Exploring a nanobody's interface with a 4Fe-4S domain protein

The binder covers a surface made of loops, short helical stretches and strands, where aromatic side chains lie among charged ones. That surface belongs to a divergent 4Fe-4S mono-cluster domain-containing protein from Staphylococcaceae.

Target: MAKQYTGNDIDVFFEPKRCIHAAECVKNLPSVFDTSKRPWVDPSQSDADTIARVVELCPSGALTYNRKDGAPNEHHDHTEVTIGDNNEIYLRGEATIKWNDETIYVNRAILKGDANTKEYPFYTKNN

Starting nanobody: EVQLVESGGGLVQAGGSLRLSCVASGIISLGALKAWYRQPPGNERDWVATILSGLTKYADSVKGRFTVSRDNAKNTLYLQMNSLEPEDTATYYCWDDVSDIWGQGTLVTVSS

Predicted complex (target, then binder):
Amino acid sequence: MAKQYTGNDIDVFFEPKRCIHAAECVKNLPSVFDTSKRPWVDPSQSDADTIARVVELCPSGALTYNRKDGAPNEHHDHTEVTIGDNNEIYLRGEATIKWNDETIYVNRAILKGDANTKEYPFYTKNN
Amino acid sequence: EVQLVESGGGLVQAGGSLRLSCVASGIISLGALKAWYRQPPGNERDWVATILSGLTKYADSVKGRFTVSRDNAKNTLYLQMNSLEPEDTATYYCWDDVSDIWGQGTLVTVSS
């Protein structure tokens, strides 16, 4: 279940279960992503273009966004697949994931590369 | 439905150490931002430390002395407090961002 952080021109969504590392957003845009604040994401603190660019640095897709200013949402001309050192599968680009009887649409994701995909298809760092 | 219960507080001499625990019951998101706050007697609740996955952040007053960590298998958040000072005396609370829920707190008293 994703949590929504509403801004004027852009909304940011966070899926905690997919979060493996939030450092890129905190490092690159601390005015918006500040873990000492409640809420820790405040999309009103920067422009939508900057927020969108920084969100796209997150490889797992735990952070996503929806533009409300008429500019296009996330798009990739190609889907890049990278095999990680621990058999995880990095997707960067638009993909449809068929998992069990579900269809999941992503622009970024890290998938499990092993037999445990039946319970949850996305890579998680914690246990 | 989610509850947070802090424990591990008590009386300790300056220079001592304590480890606080915060056990979550019910369904919580393991990747959610979690934090420790403290409320000194007669004062406002102050932010102490945050953990989001492996990313930690600390208030300046506790850097180098306190360490936040978690054990997802036990659904437990920890605060290791070393080199305690009398100004660390407070009720310590844990907090979960997604549920926006606080625990009831555990009292830490540091005597000089």

Residues are numbered sequentially along each chain, not by an antibody scheme. All structures and binding changes here are computed, not measured at the bench. Each mutant is made from, and compared with, the best design so far, called the incumbent.

Q: In the binder, CDR1's L33 packs against target T35 and W40, while CDR2's K57 forms a salt bridge with target D34 and rests on S36. What does L33I+K57Y do?

A: Predicted affinity decreases sharply, and the start remains the incumbent. No reliable pose emerges. Isoleucine's earlier branching and tyrosine's neutral ring could each be responsible.

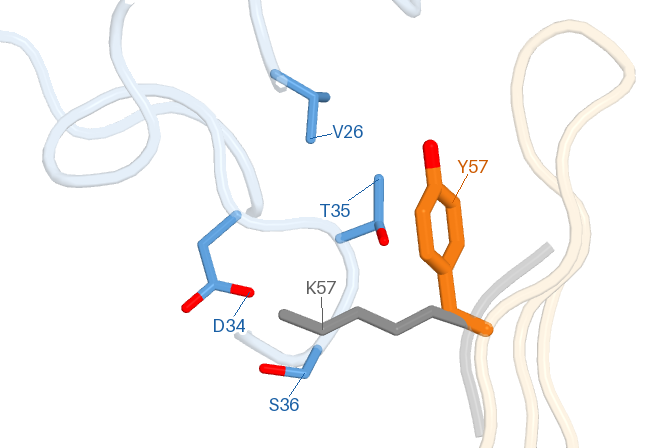
K57Y near target D34 and S36, overlaid on the earlier pose, with the old side chain gray, the new one orange and the target blue. These views use one predicted model apiece and draw its polar contacts as dashes; the description keeps to bonds found in a majority of the models.

Q: In CDR3, D97 pairs with target K3 by charge and through its backbone, and hydrogen-bonds to target Y5. V98 lies against target P16. How does D97N+V98K fare?

A: It is a far poorer predicted binder, with no dependable placement. Removing a negative charge and adding a positive one near target K3 is plausibly unfavorable.

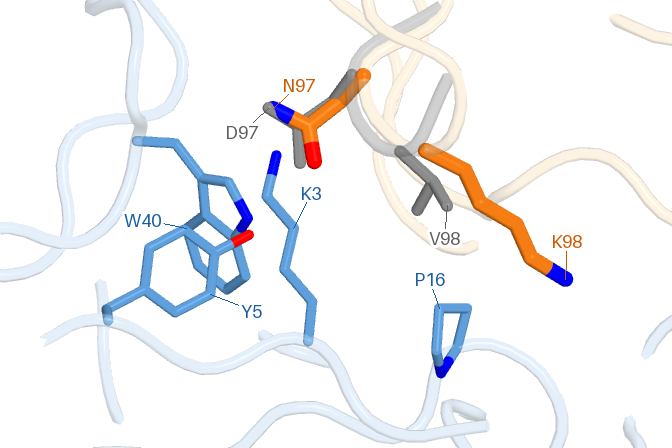
D97N+V98K on the earlier pose, with target K3, Y5 and P16.

Q: K57R+D97N alters the binder's partners for target D34 and K3. What follows?

A: It underperforms badly in silico, and its position is uncertain. Arginine keeps the charge, so suspicion falls on the recurring D97N, though neither edit is isolated.

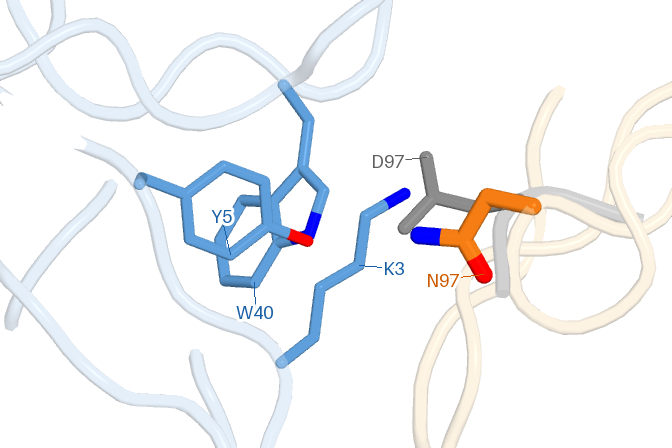
D97N on the earlier pose, with target K3, Y5 and W40.

Q: CDR1's A32 packs against target P16, and K57 pairs with target D34. What about A32S+K57Y?

A: The pair is predicted to weaken binding greatly, leaving no trustworthy pose. K57Y is again present, but serine's hydroxyl may also suit the proline ring poorly.

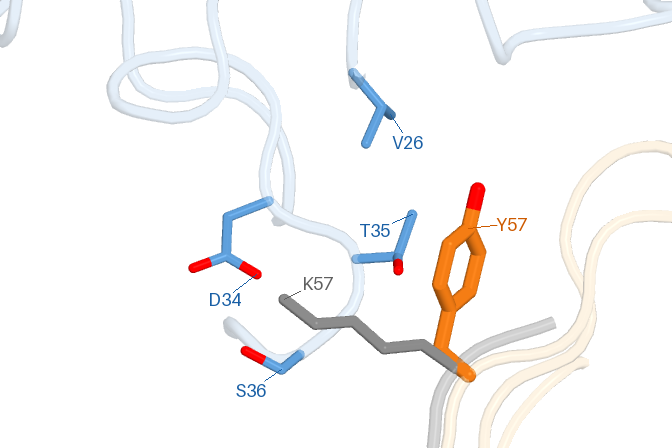
K57Y on the earlier pose, with target D34, T35 and S36.

Q: CDR1's G31 grazes target F14, P16 and C19, and A32 sits against P16. How does G31N+A32G compare?

A: Predicted affinity increases, making this the incumbent. Both new residues touch the target only lightly, but binder D97 gains packing on target W40, and V98 on target K3 and F14. A reshaped CDR1 may let CDR3 settle closer.

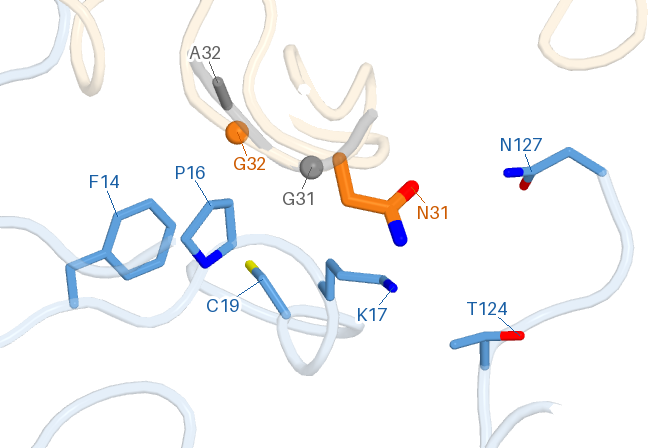
G31N+A32G with target F14, P16, K17 and C19.

Q: N31 brushes the target around P16, and L33 packs on target T35 and W40. In CDR2, S53 hydrogen-bonds to the target's I20 backbone and L55 meets target V26. What comes of N31G+L33Y+S53E+L55I?

A: The mutant is a much poorer predicted binder and cannot be placed with confidence. Larger side chains at 33 and 53 might crowd the interface, but the cause is unresolved.

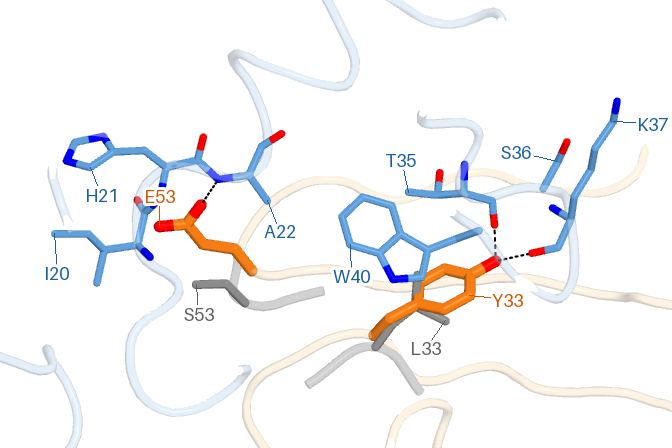
L33Y+S53E with target I20, A22, T35 and W40.

Q: CDR2's L52 nestles among target F14, C19, A22 and W40, while N31 skims the target. What happens with N31G+L52V?

A: Predicted affinity falls steeply. G31 makes no lasting contact, and V52 keeps only target A22. Binder L55 gains target A23, but CDR3 loses packing on target W40 and F14. Valine is probably too short for this hydrophobic patch, although N31G may contribute.

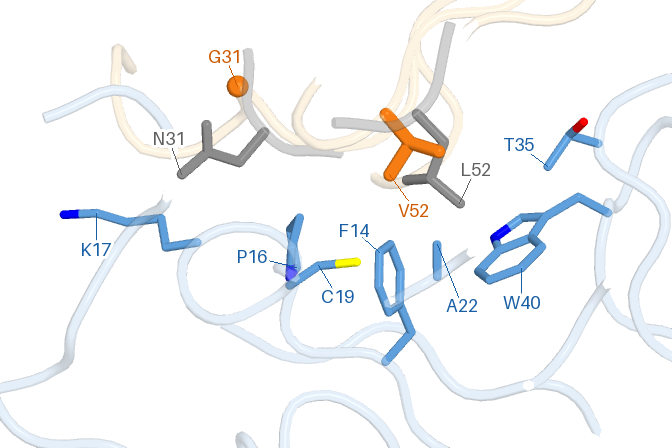
N31G+L52V with target F14, C19, A22 and W40.

Q: CDR1's L30 has no persistent target contact, while V98 packs against target M1, K3, F14 and P16. What is the effect of L30A+V98F?

A: It outperforms in silico and becomes the incumbent. A30 stays clear of the target, and F98 trades target F14 for A2. The broad ring may cover the target's N-terminus better, though an indirect effect of L30A remains possible.

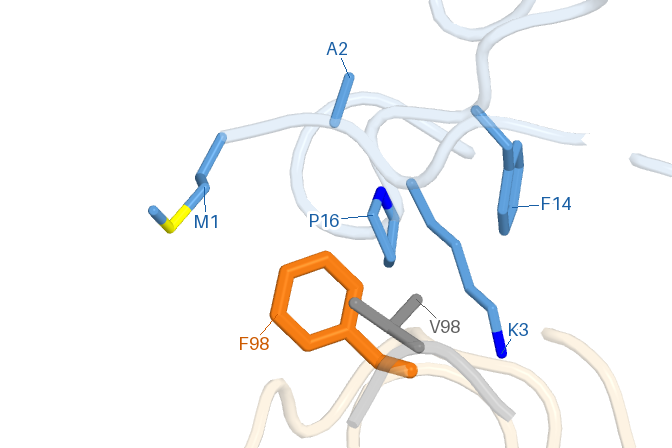
V98F with target M1, A2, K3, F14 and P16.

Q: CDR1's S29 packs on target P16, which G32 just reaches. L52 meets target F14, A22 and W40, and F98 covers the target's N-terminus. How does S29V+G32R+L52E+F98V do?

A: These edits are predicted to weaken binding severely, and no convincing pose remains. Burying glutamate among aromatic rings is one likely cost, and fitting arginine into glycine's space another.

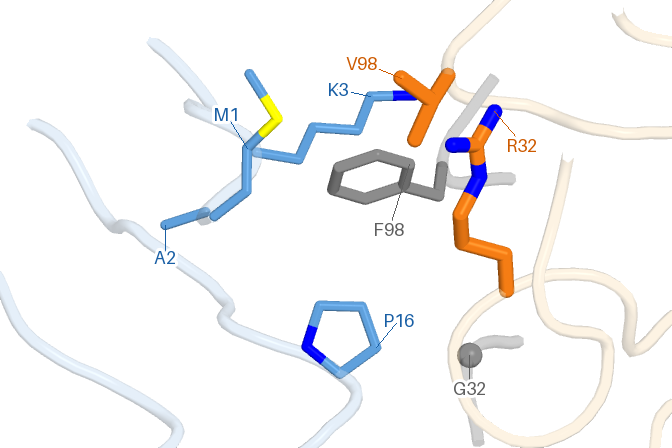
G32R+F98V on the earlier pose, with target M1, K3 and P16.

Q: L33 and K57 contact the target's D34 to W40 loop, D97 engages target K3, Y5 and W40, and CDR3's D100 forms a salt bridge with target R38. What does L33Y+K57T+D97W+D100W bring?

A: A large decrease in predicted affinity, with the placement left in doubt. The charges behind the salt bridges go while bulky rings arrive, and either could matter.

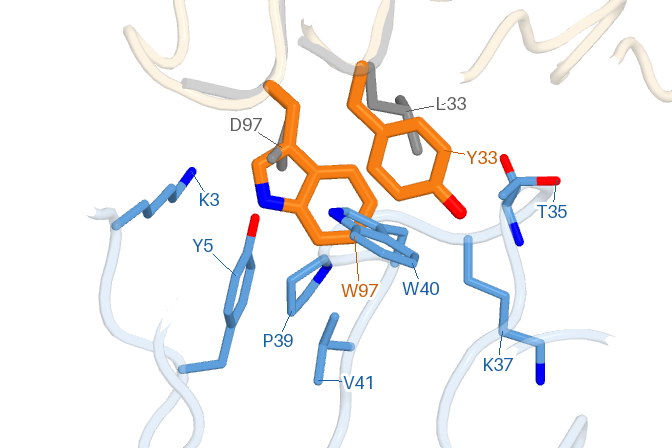
L33Y+D97W on the earlier pose, with target K3, Y5, T35 and W40.

Q: K57R+D97Y replaces the lysine at target D34 and the aspartate at target K3, Y5 and W40. How does it compare?

A: It underperforms heavily in silico, without a settled pose. Tyrosine probably cannot reproduce aspartate's compact polar contacts, but K57R is not cleared.

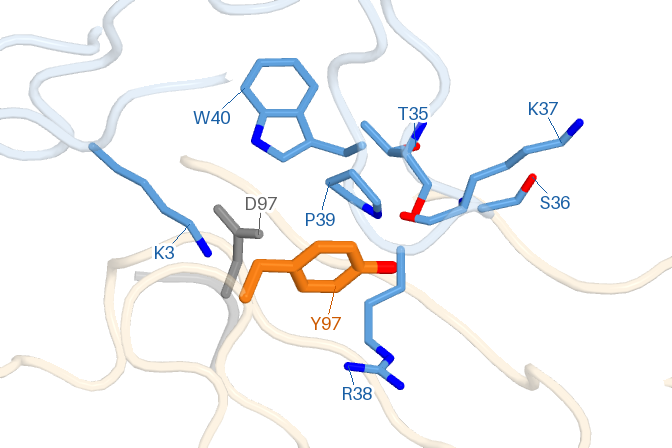
D97Y on the earlier pose, with target K3, R38 and W40.

Q: N31 grazes target C19, L33 packs on target T35 and W40, and D100 pairs with target R38. CDR2's T50 packs on target T35 and hydrogen-bonds to its backbone. What about N31P+L33H+T50V+D100N?

A: Predicted affinity drops a long way, and the complex is poorly defined. Losing T50's hydroxyl or D100's charge, constraining CDR1 and making position 33 polar are all candidate causes.

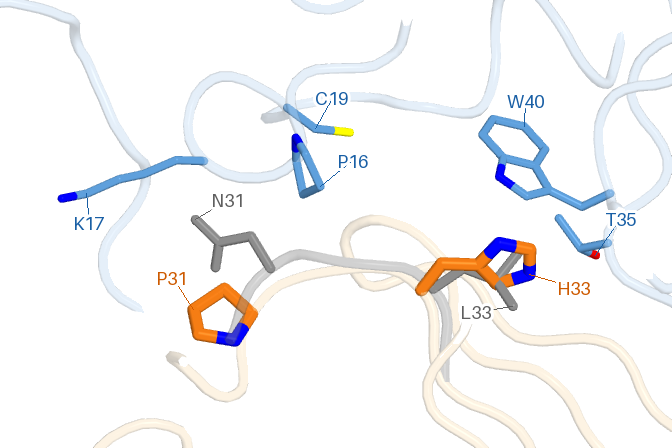
N31P+L33H on the earlier pose, with target P16, C19, T35 and W40.

Q: T50 holds target T35, and D97 bonds to target K3, Y5 and W40. What does T50H+D97F yield?

A: A far poorer predicted binder, again lacking a credible pose. Both sites may need small polar side chains that rings cannot imitate.

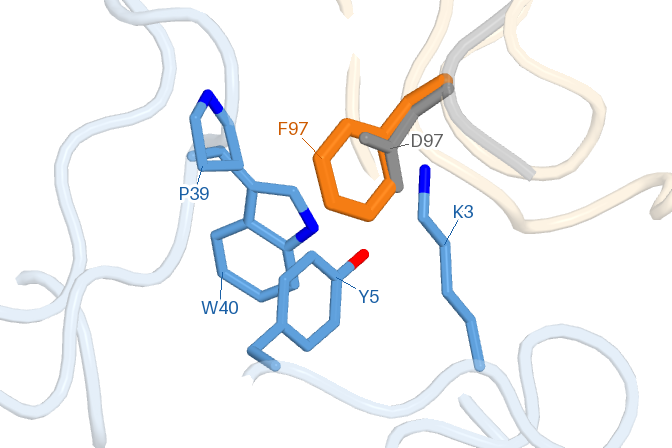
D97F on the earlier pose, with target K3, Y5 and W40.

Q: S29 touches target P16, L55 meets target V26, K57 pairs with target D34, and CDR3's W95 lies against target R38. How does S29L+L55F+K57N+W95D fare?

A: Predicted affinity decreases, and the incumbent stays. L29 loses target P16, while F55 adds target T35. N57 exchanges the salt bridge for a hydrogen bond to T35, and D95 gains a salt bridge with target R38. The new contacts apparently do not repay the losses, although a pose survives without K57.

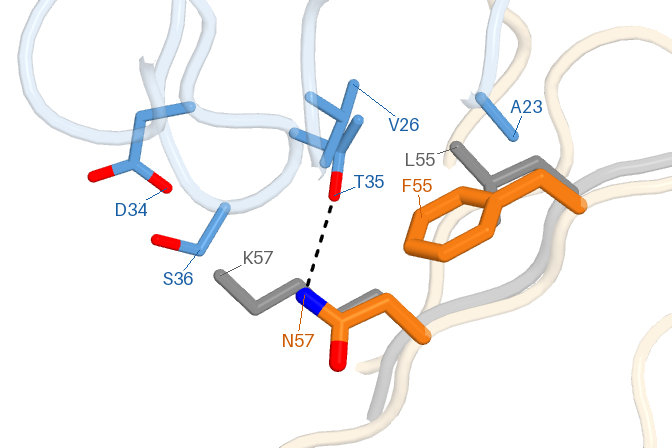
L55F+K57N with target V26, D34, T35 and S36.

Q: L52 packs on target F14, A22 and W40, and S53 now only skims target C19, I20 and H21. What does L52I+S53A do?

A: Predicted affinity is essentially unchanged, so the edits are not kept. I52 retains leucine's partners, A53 stays peripheral, and binder N31 gains a hydrogen bond to the target's C19 backbone. A hydrophobic side chain of leucine's size seems sufficient at 52.

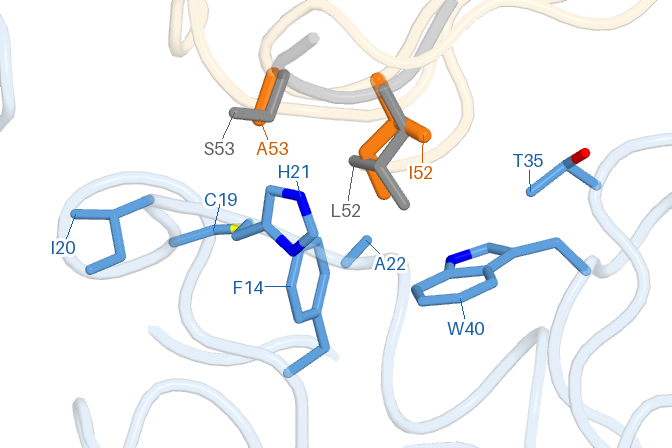
L52I+S53A with target F14, C19, A22 and W40.

Q: S29 rests on target P16 and S53 lies lightly near target C19, whereas the binder's K34 in CDR1 and S99 in CDR3 make no stable contact. What follows from S29E+K34M+S53A+S99Y?

A: The set is predicted to strengthen binding and is carried forward. E29 keeps target P16, A53 remains marginal, and M34 and Y99 stay off the target. Binder N31 bonds to the target's C19 backbone, as in the previous mutant, and D97 gains packing on target K3 and Y5. A more negative binder may suit this lysine- and arginine-bearing surface, but the contacts single out no edit.

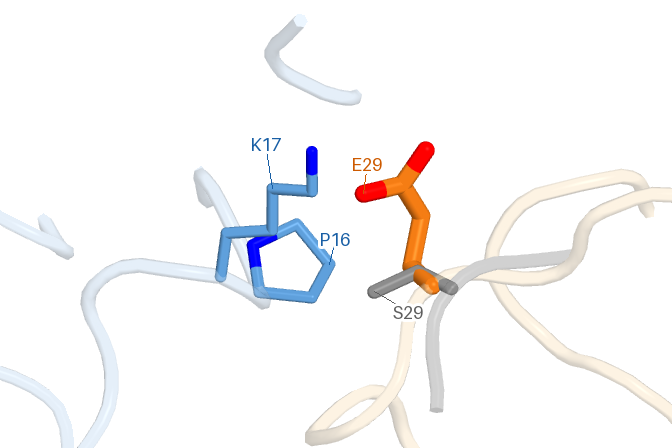
S29E with target P16 and K17.

Q: L55 now just grazes target A23 and V26, and W95 packs against target R38. What is the result of L55F+W95R?

A: This is a much poorer predicted binder. F55 packs on target A23 and K27, but R95 puts positive charge beside target R38. Binder D97 loses its packing on target K3 and Y5 and its hydrogen bond to W40. Repulsion may be displacing CDR3.

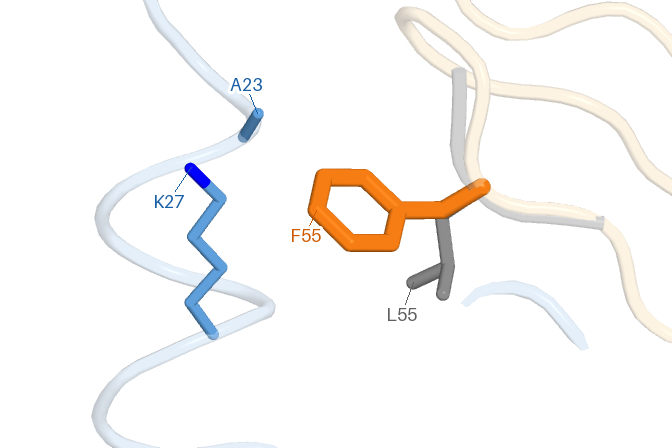
L55F with target A23 and K27, the old binder overlaid on the new pose.

Q: N31 bonds to the target's C19 backbone, L52 meets target F14, A22 and W40, W95 lies on target R38, and F98 covers target M1, A2, K3 and P16. How does N31I+L52F+W95R+F98Y compare?

A: It underperforms by a wide margin in silico. I31 loses contact, while F52 adds target C19. Y98 hydrogen-bonds to the target's M1 backbone but packs only on P16. R95 approaches both target K3 and R38, and D97 again loses packing, which supports repulsion without isolating it.

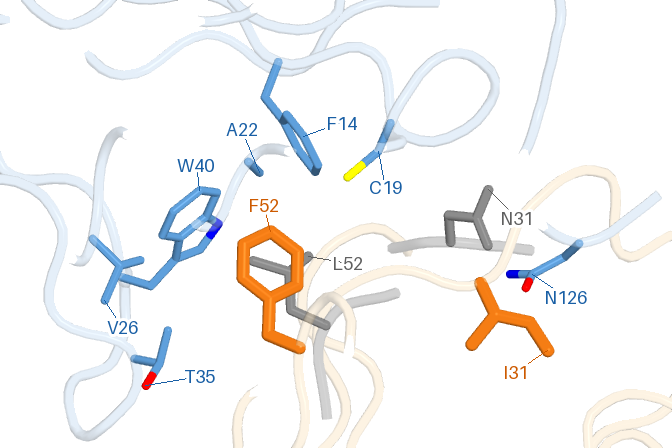
N31I+L52F with target F14, C19, A22 and W40.

Q: L33 and L52 both pack on target W40, A53 brushes target C19, and D100 pairs with target R38. What does L33E+L52N+A53Y+D100E do?

A: Predicted affinity decreases greatly, and no clear pose is found. Replacing both leucines with polar residues probably strips W40 of its hydrophobic cover, though the other edits may add to the loss.

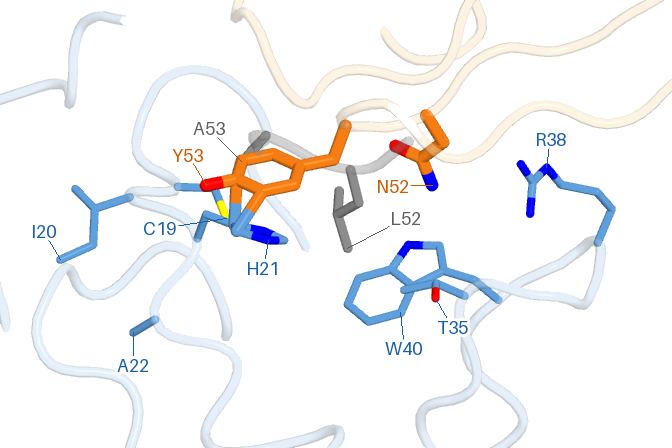
L52N+A53Y with target C19, I20, A22 and W40.

The best design overall combines S29E+L30A+G31N+A32G+K34M+S53A+V98F+S99Y. It is a far better predicted binder than the start, with a confidently modelled interface.

Final nanobody: EVQLVESGGGLVQAGGSLRLSCVASGIIEANGLMAWYRQPPGNERDWVATILAGLTKYADSVKGRFTVSRDNAKNTLYLQMNSLEPEDTATYYCWDDFYDIWGQGTLVTVSS

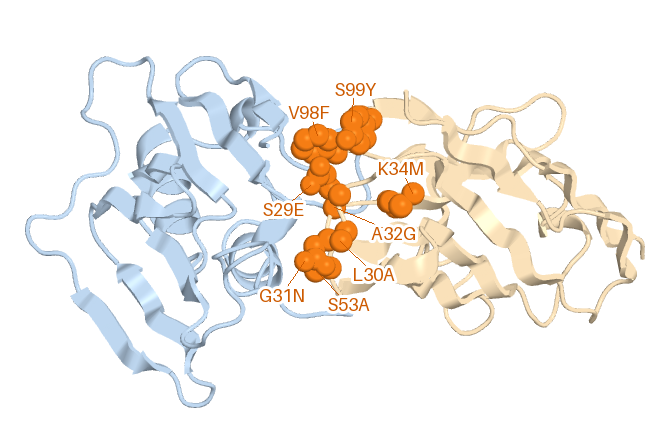
The final complex, with the target pale blue, the binder pale orange and the changed side chains as orange spheres.

The predictions favor medium-sized aliphatic side chains around target W40: leucine at binder position 33, and leucine or isoleucine at 52, which also meets target F14 and A22. They favor small polar residues for hydrogen bonding, with binder T50 and N31 reaching the target backbone at T35 and C19, and D97 engaging target K3, Y5 and W40. Binder F98 suits the target's N-terminus and P16, and K57 complements target D34. Target R38 is accommodated by binder W95, framework W102 and the negative charge of D100.

The predictions disfavor positive charge near target K3 and R38, a shorter or polar residue at binder 52, and replacing binder L33, T50 or D97. Since every mutant combines edits, these preferences are inferences from patterns rather than isolated effects.